The target is an AB hydrolase-1 domain-containing protein from Mycobacterium, possibly just one domain of it.

Target sequence: MISNLVLVHGGGMGAWVWDQTVAALATRTDRVRCLAVDVPGCGTKRGRDTSSLDVDDIADELVREIVAVGMEHVVVVGRS

The binder is a nanobody, starting from this sequence: EVQLQASGGGFVQPGGSLRLSCAASGATVSTLLIGWFRQAPGKEREFVSAISSGSGDTHYYADSVKGRFTISRDNSKNTVYLQMNSLRAEDTATYYCAWFRREGYYYSWSYWGQGTQVTVSS

Predicted structure:
């Protein structure tokens, strides 16, 4: 069974923080598919004005990215 | 386009040794790991070993091969090696190399080649 994980970084970071963790996971199983996203204003989304975004706007953007890659029934993993 | 060529397989008696090579050609892409998998007939593909492609030499081994196999790389030749010692009949399989990388937000093992057959038999 393939498990779909969506990885959300903590404040001031970007999707890249997950590289080492996912690499270690990849040596233990090939049954997990990982997507590491950037929160608006972070990582590849740096330089945006996010002052007018609320929590719902951020969640909507992330959901759109998850749907665009065709993942369903995902587990969301975060870190603070 | 990246192409990976696995080579070095063959027939060997139990207790023998083989050295597999995984050479890359084509466009350069960033990777996190370069690794080896194997698949015996009727079985699922299983992880064997991997090495980090960045600074810091992190080496990974499946429990079944730890202490017998050694992974290494030669960056000048763009090649990763798997030294297989103390080979056993259960090591018989087709061995494949692949690159673990992140494309955008996705992580995957990619660029699987044809593989190289290793047969350990008395």
């Amino acid at each position: 069974m393939i498990s779909n994980l969506v990885l959300v970084h903590g404040g001031g970071m970007g999707a890249w923080v997950w590289d080492q963790t996912v690499a270690a996971l990849a040596t233990r199983t090939d049954r997990v598919r990982c997507l590491a996203v950037d929160v608006p204003g972070c990582g590849t989304k740096r330089g945006r004005d996010t002052s007018s975004l609320d929590v719902d706007d951020i969640a909507d953007e992330l959901v759109r990215e998850i749907v665009a890659v065709g993942m369903e029934h995902v587990v969301v993993v975060g870190r603070s | 386009e990246v192409q990976l060529q696995a080579s070095g397989g063959g027939f060997v008696q139990p207790g023998g040794s083989l050295r597999l090579s995984c050479a890359a050609s084509g466009a350069t892409v960033s990777t996190l790991l370069i690794g080896w998998f194997r698949q015996a007939p009727g079985k699922e593909r299983e992880f064997v070993s991997a090495i980090s492609s960045g600074s810091g030499d992190t080496h990974y081994y499946a429990d079944s091969v730890k202490g017998r196999f050694t992974i290494s790389r030669d960056n000048s030749k763009n090649t990763v090696y798997l030294q297989m010692n103390s080979l056993r009949a259960e090591d018989t399989a087709t061995y494949y190399c692949a690159w673990f990388r992140r494309e955008g937000y996705y992580y995957s093992w990619s660029y699987w080649g044809q593989g190289t057959q290793v047969t350990v038999s008395s």

The target site spans helical residues from A15 to T27, a loop at T29 to R31, a strand from V32 to A36, and nearby D38, T44 and V69. Numbering is sequential along each chain, not by an antibody scheme. All structures and outcomes here are a model's predictions, and none is a laboratory measurement.

Each candidate changes the template, the best nanobody so far. The first template has no reliably predicted pose on the target.

## Candidate 1

What does L32->R + Y106->K do? The modelled interface deteriorates. Positive charges enter CDR1 and CDR3, but neither design docks convincingly, so contacts cannot explain why.

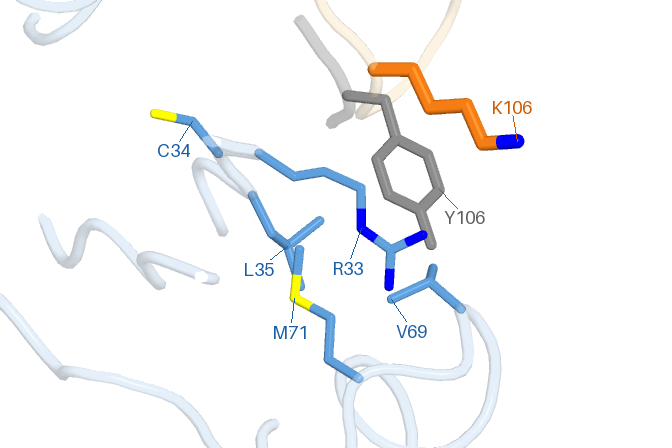
Y106->K with target R33, L35 and V69; in close-ups the old side chain is gray, the new one orange and the target blue. Throughout, dashed lines are the polar contacts of just the one model drawn; the text counts only contacts that most of the models share.

## Candidate 2

How does Y106->F + Y107->Q fare? It is expected to be a weaker binder. CDR3 gives up both phenolic hydroxyls and one ring, and the pose remains too uncertain to assign a cause.

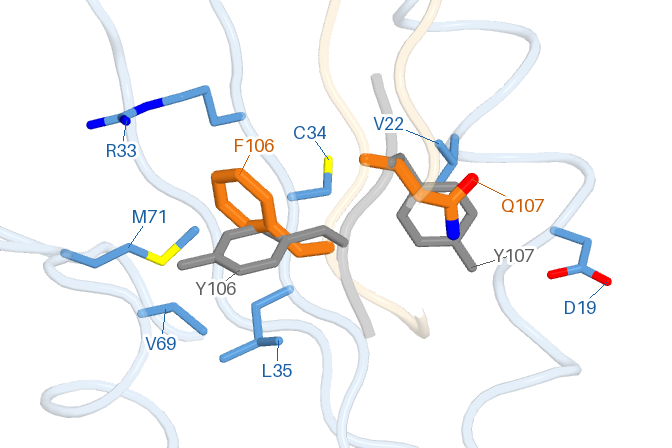
Y106->F + Y107->Q with target D19, V22, R33 and L35.

## Candidate 3

What follows from R102->P + Y106->D? The modelled interface is essentially unchanged. CDR3 becomes more negative and probably stiffer, yet still finds no dependable placement. The starting design remains the template.

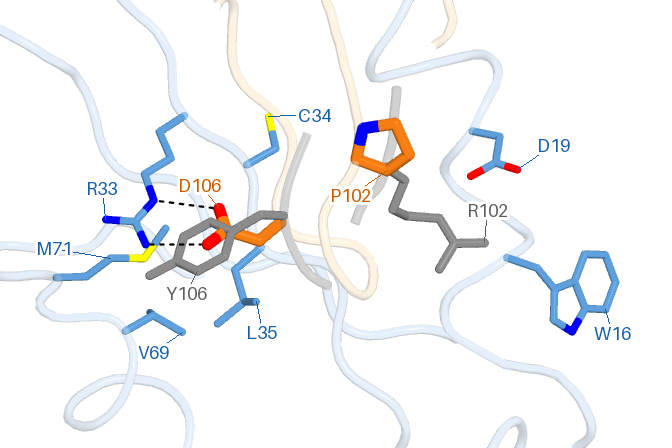
R102->P + Y106->D with target W16, D19, R33 and L35.

## Candidate 4

What happens with L32->Y alone? The modelled interface improves, and a credible pose appears. In CDR1, the new tyrosine rests against target A23 and hydrogen-bonds to the backbone of target D19. A ring with a polar tip can do both, which leucine cannot, and this plausibly anchors the nanobody. The candidate becomes the template.

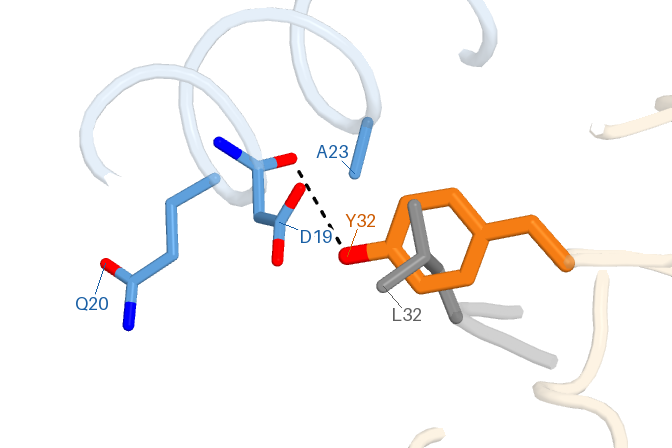
L32->Y with target D19, Q20 and A23.

## Candidate 5

What is the effect of L33->K + Y107->W? The candidate is expected to be a much weaker binder, and its pose becomes unreliable. In the template, L33 only grazes target A26 and T27. Y107, in CDR3, hydrogen-bonds to target D19, lies against target V22 and C34, and pairs backbone to backbone with C34. Tryptophan may fit poorly there, but the lysine could also be responsible.

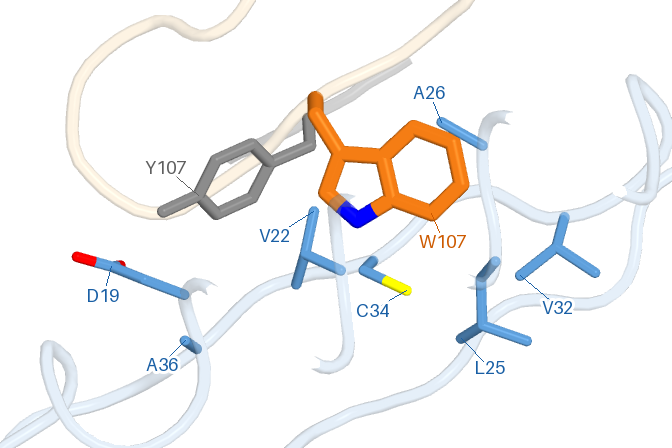
Y107->W with target D19, V22, A26 and C34.

## Candidate 6

How does Y107->E compare? The modelled interface deteriorates sharply, leaving no trustworthy pose. Glutamate removes the ring covering target V22 and C34 and would bring a negative charge near target D19, so lost packing and repulsion may both contribute.

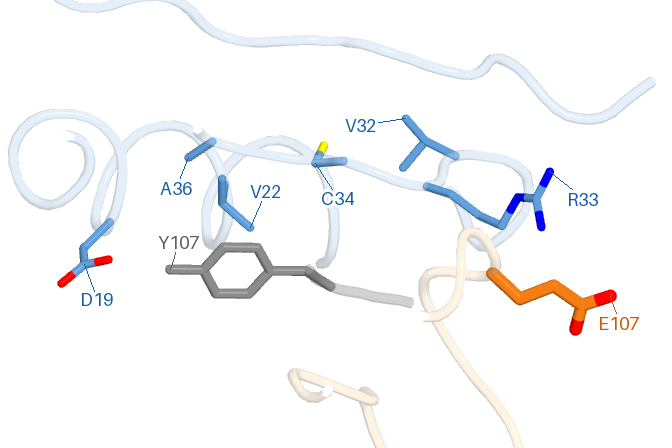
Y107->E, laid onto the template's pose, with target D19, V22 and C34.

## Candidate 7

What does R102->K + Y106->H bring? It is expected to be a stronger binder. R102 had no lasting contact, whereas K102 forms a salt bridge with target D19. H106 keeps the tyrosine's packing on target R33 and V69, but loses its hydrogen bond to R33 and its contact with target L35 and M71. The salt bridge is a plausible source of the gain, though neither change is tested alone. Both enter the template.

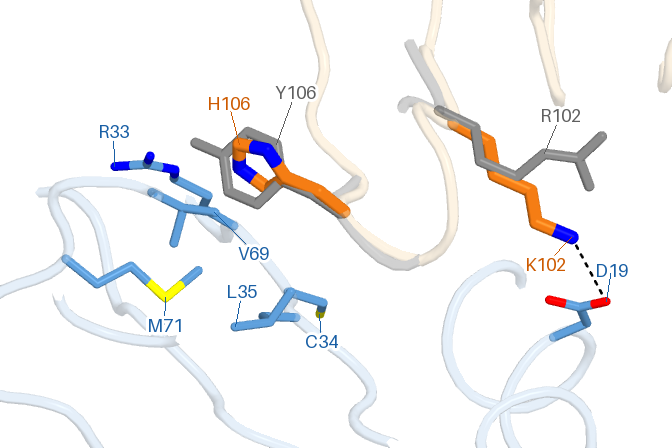
R102->K + Y106->H with target D19, R33, L35 and V69.

## Candidate 8

Where does Y105->N + H106->Y lead? The modelled interface deteriorates. Y105, in CDR3, lay against target A15, W16 and A36. Asparagine retains the packing and backbone pairing with A36, and adds hydrogen bonds to that backbone and to target D38, but leaves A15 and W16. Y106 regains target M71, while nanobody L33 slips off target A23. The new polar contacts may not repay the lost nonpolar packing, although the paired changes leave this uncertain.

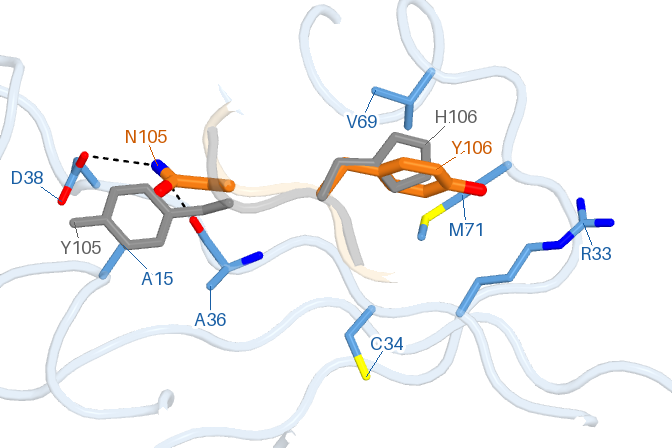
Y105->N + H106->Y with target A15, R33, A36, D38 and M71.

## Candidate 9

What about L33->R + Y105->S? A far weaker binder is expected, with no settled pose. Arginine puts a charge where leucine touched target A23, and serine is too small to replace the ring against target A15 and W16. Either could be damaging.

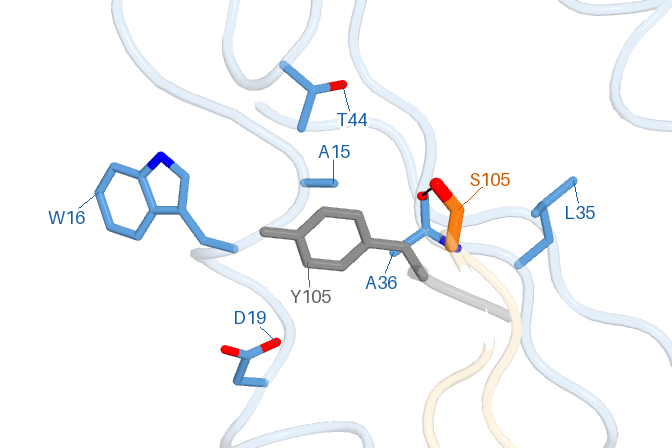
Y105->S with target A15, W16 and A36.

## Candidate 10

How does the template respond to Y32->W? The modelled interface deteriorates. Tryptophan still lies on target D19 and A23 and also reaches target V22, but the hydrogen bond to D19's backbone disappears. Tyrosine's hydroxyl seems to be worth more here than a larger ring.

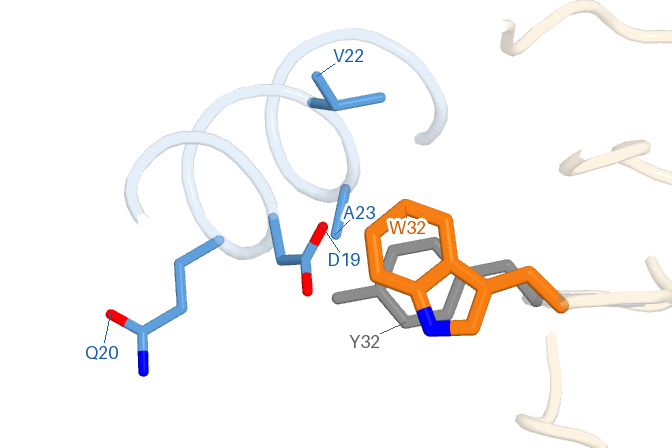
Y32->W with target D19, V22 and A23.

## Candidate 11

What comes of F100->Y + Y107->N? The modelled interface deteriorates severely, and docking becomes uncertain. In CDR3, F100 touched target V22 and A26, a nonpolar patch that may not welcome a hydroxyl. Asparagine, meanwhile, lacks the ring and reach of Y107. This pair cannot separate the two effects.

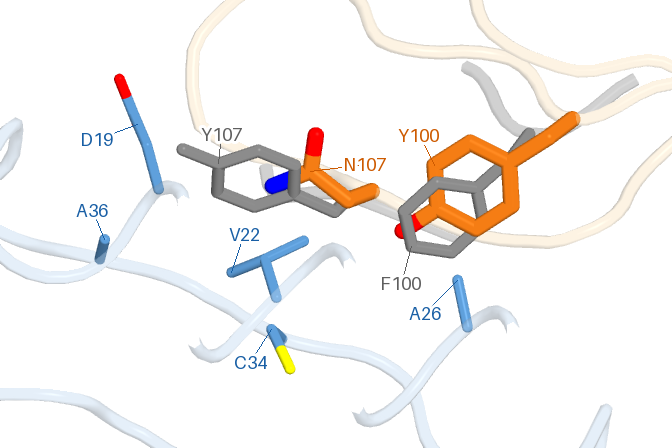
F100->Y + Y107->N with target D19, V22, A26 and C34.

## Candidate 12

What is predicted for F100->L + H106->D? It is expected to be a stronger binder. Leucine keeps contact with target A26 but releases target V22. Aspartate trades histidine's packing on target R33 and V69 for a salt bridge with R33 and contact with target L35. Charge pairing may explain the gain, though leucine could contribute. D106 brought no gain in candidate 3, but that design carried P102 and lacked a clear pose. This candidate is the new template.

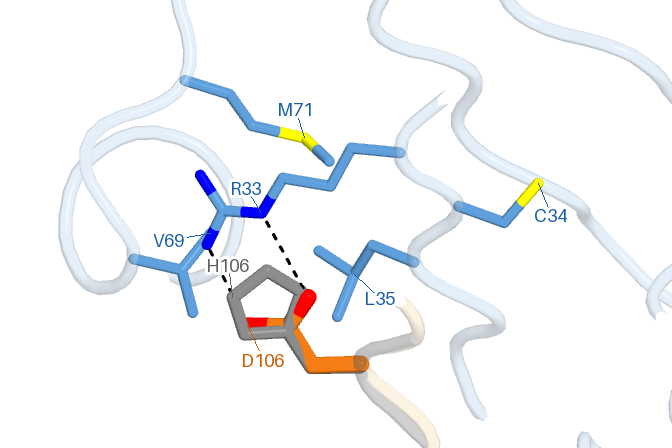
H106->D with target R33, L35 and V69.

## Candidate 13

What does Y105->F do? The modelled interface holds about steady. Phenylalanine preserves the packing on target A15, W16 and A36 and the backbone bond to A36, suggesting that the hydroxyl is dispensable. The template keeps Y105.

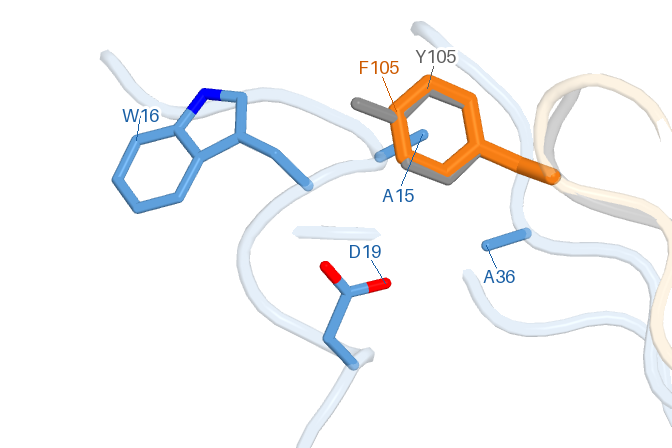
Y105->F with target A15, W16 and A36.

## Candidate 14

How does Y107->N fare by itself? It is expected to be a much weaker binder, with no convincing pose. Asparagine can form hydrogen bonds, but is probably too short to reach target D19 while covering target V22 and C34. This change alone could account for candidate 11's outcome.

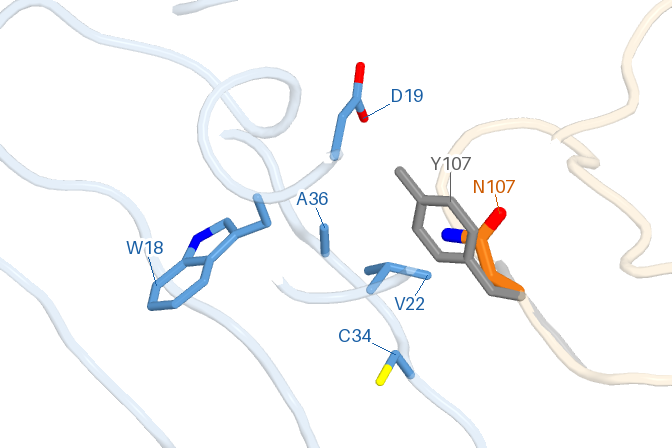
Y107->N with target D19, V22 and C34.

## Candidate 15

What results from I34->V + Y105->F? The modelled interface improves. F105 keeps the tyrosine's contacts, and neither residue at CDR1 position 34 steadily touches the target. Since Y105->F alone was neutral, the gain points to valine, alone or together with phenylalanine, perhaps through internal packing. The contacts do not explain it: the new one, nanobody R101 near target R33, should be repulsive. Both changes join the template.

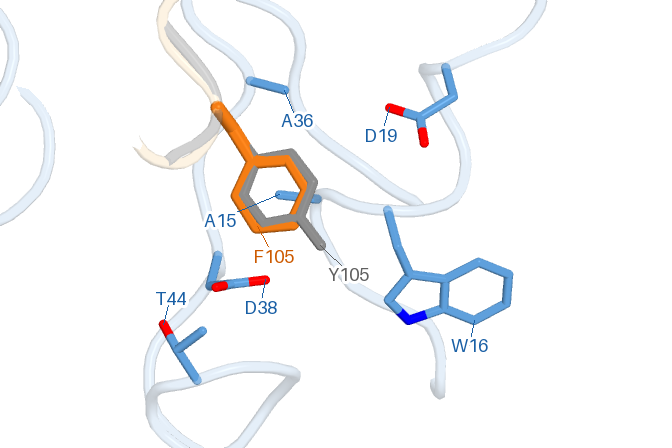
Y105->F with target A15, W16, A36 and D38.

## Candidate 16

And Y107->L? The modelled interface deteriorates greatly, and the pose is no longer dependable. Leucine is nonpolar enough for target V22 and C34, but has neither a flat ring nor a hydroxyl for target D19. Hydrophobicity alone appears insufficient.

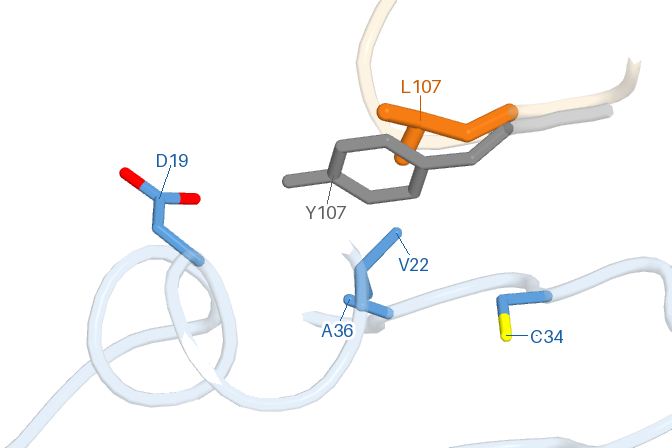
Y107->L with target D19, V22 and C34.

## The final design

Candidate 15 is the best overall, carrying L32->Y + I34->V + F100->L + R102->K + Y105->F + Y106->D. It has a confidently predicted interface and is expected to be a much stronger binder than the starting design.

Final sequence: EVQLQASGGGFVQPGGSLRLSCAASGATVSTYLVGWFRQAPGKEREFVSAISSGSGDTHYYADSVKGRFTISRDNSKNTVYLQMNSLRAEDTATYYCAWLRKEGFDYSWSYWGQGTQVTVSS

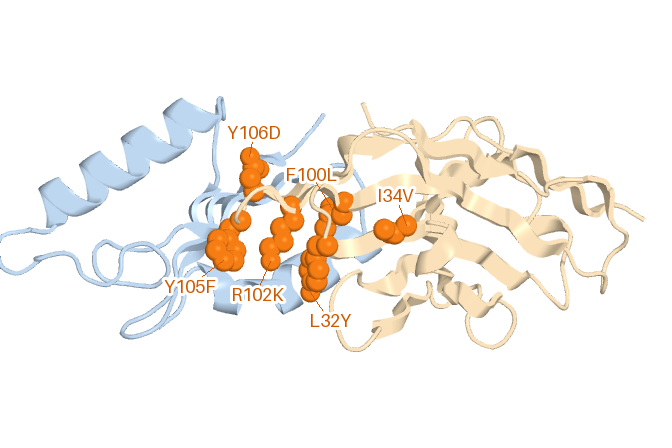
The whole final complex, with the target pale blue, the nanobody pale orange and side chains that differ from the start as orange spheres.

## What the predictions favor

The predictions favor a CDR3 that pairs its backbone with the target strand at C34 and A36. Nanobody position 107 wants tyrosine, which combines packing with a hydrogen bond to target D19. Position 105 suits either tyrosine or phenylalanine against target A15 and W16. In CDR1, tyrosine at 32 is preferred to leucine or tryptophan.

The best design also matches charges, with K102 facing target D19 and D106 facing target R33, and carries L100 and V34, though none of these changes was tested alone. Its unchanged framework adds salt bridges from E44 to target R31 and from R45 to target D30, while W109 in CDR3 lies on target A26 and D30.

Above all, the predictions argue against replacing nanobody Y107: glutamate, asparagine and leucine each cost the pose on their own. Small polar residues at 105 and positive charges at 33 also look unfavorable, although that evidence comes only from paired changes.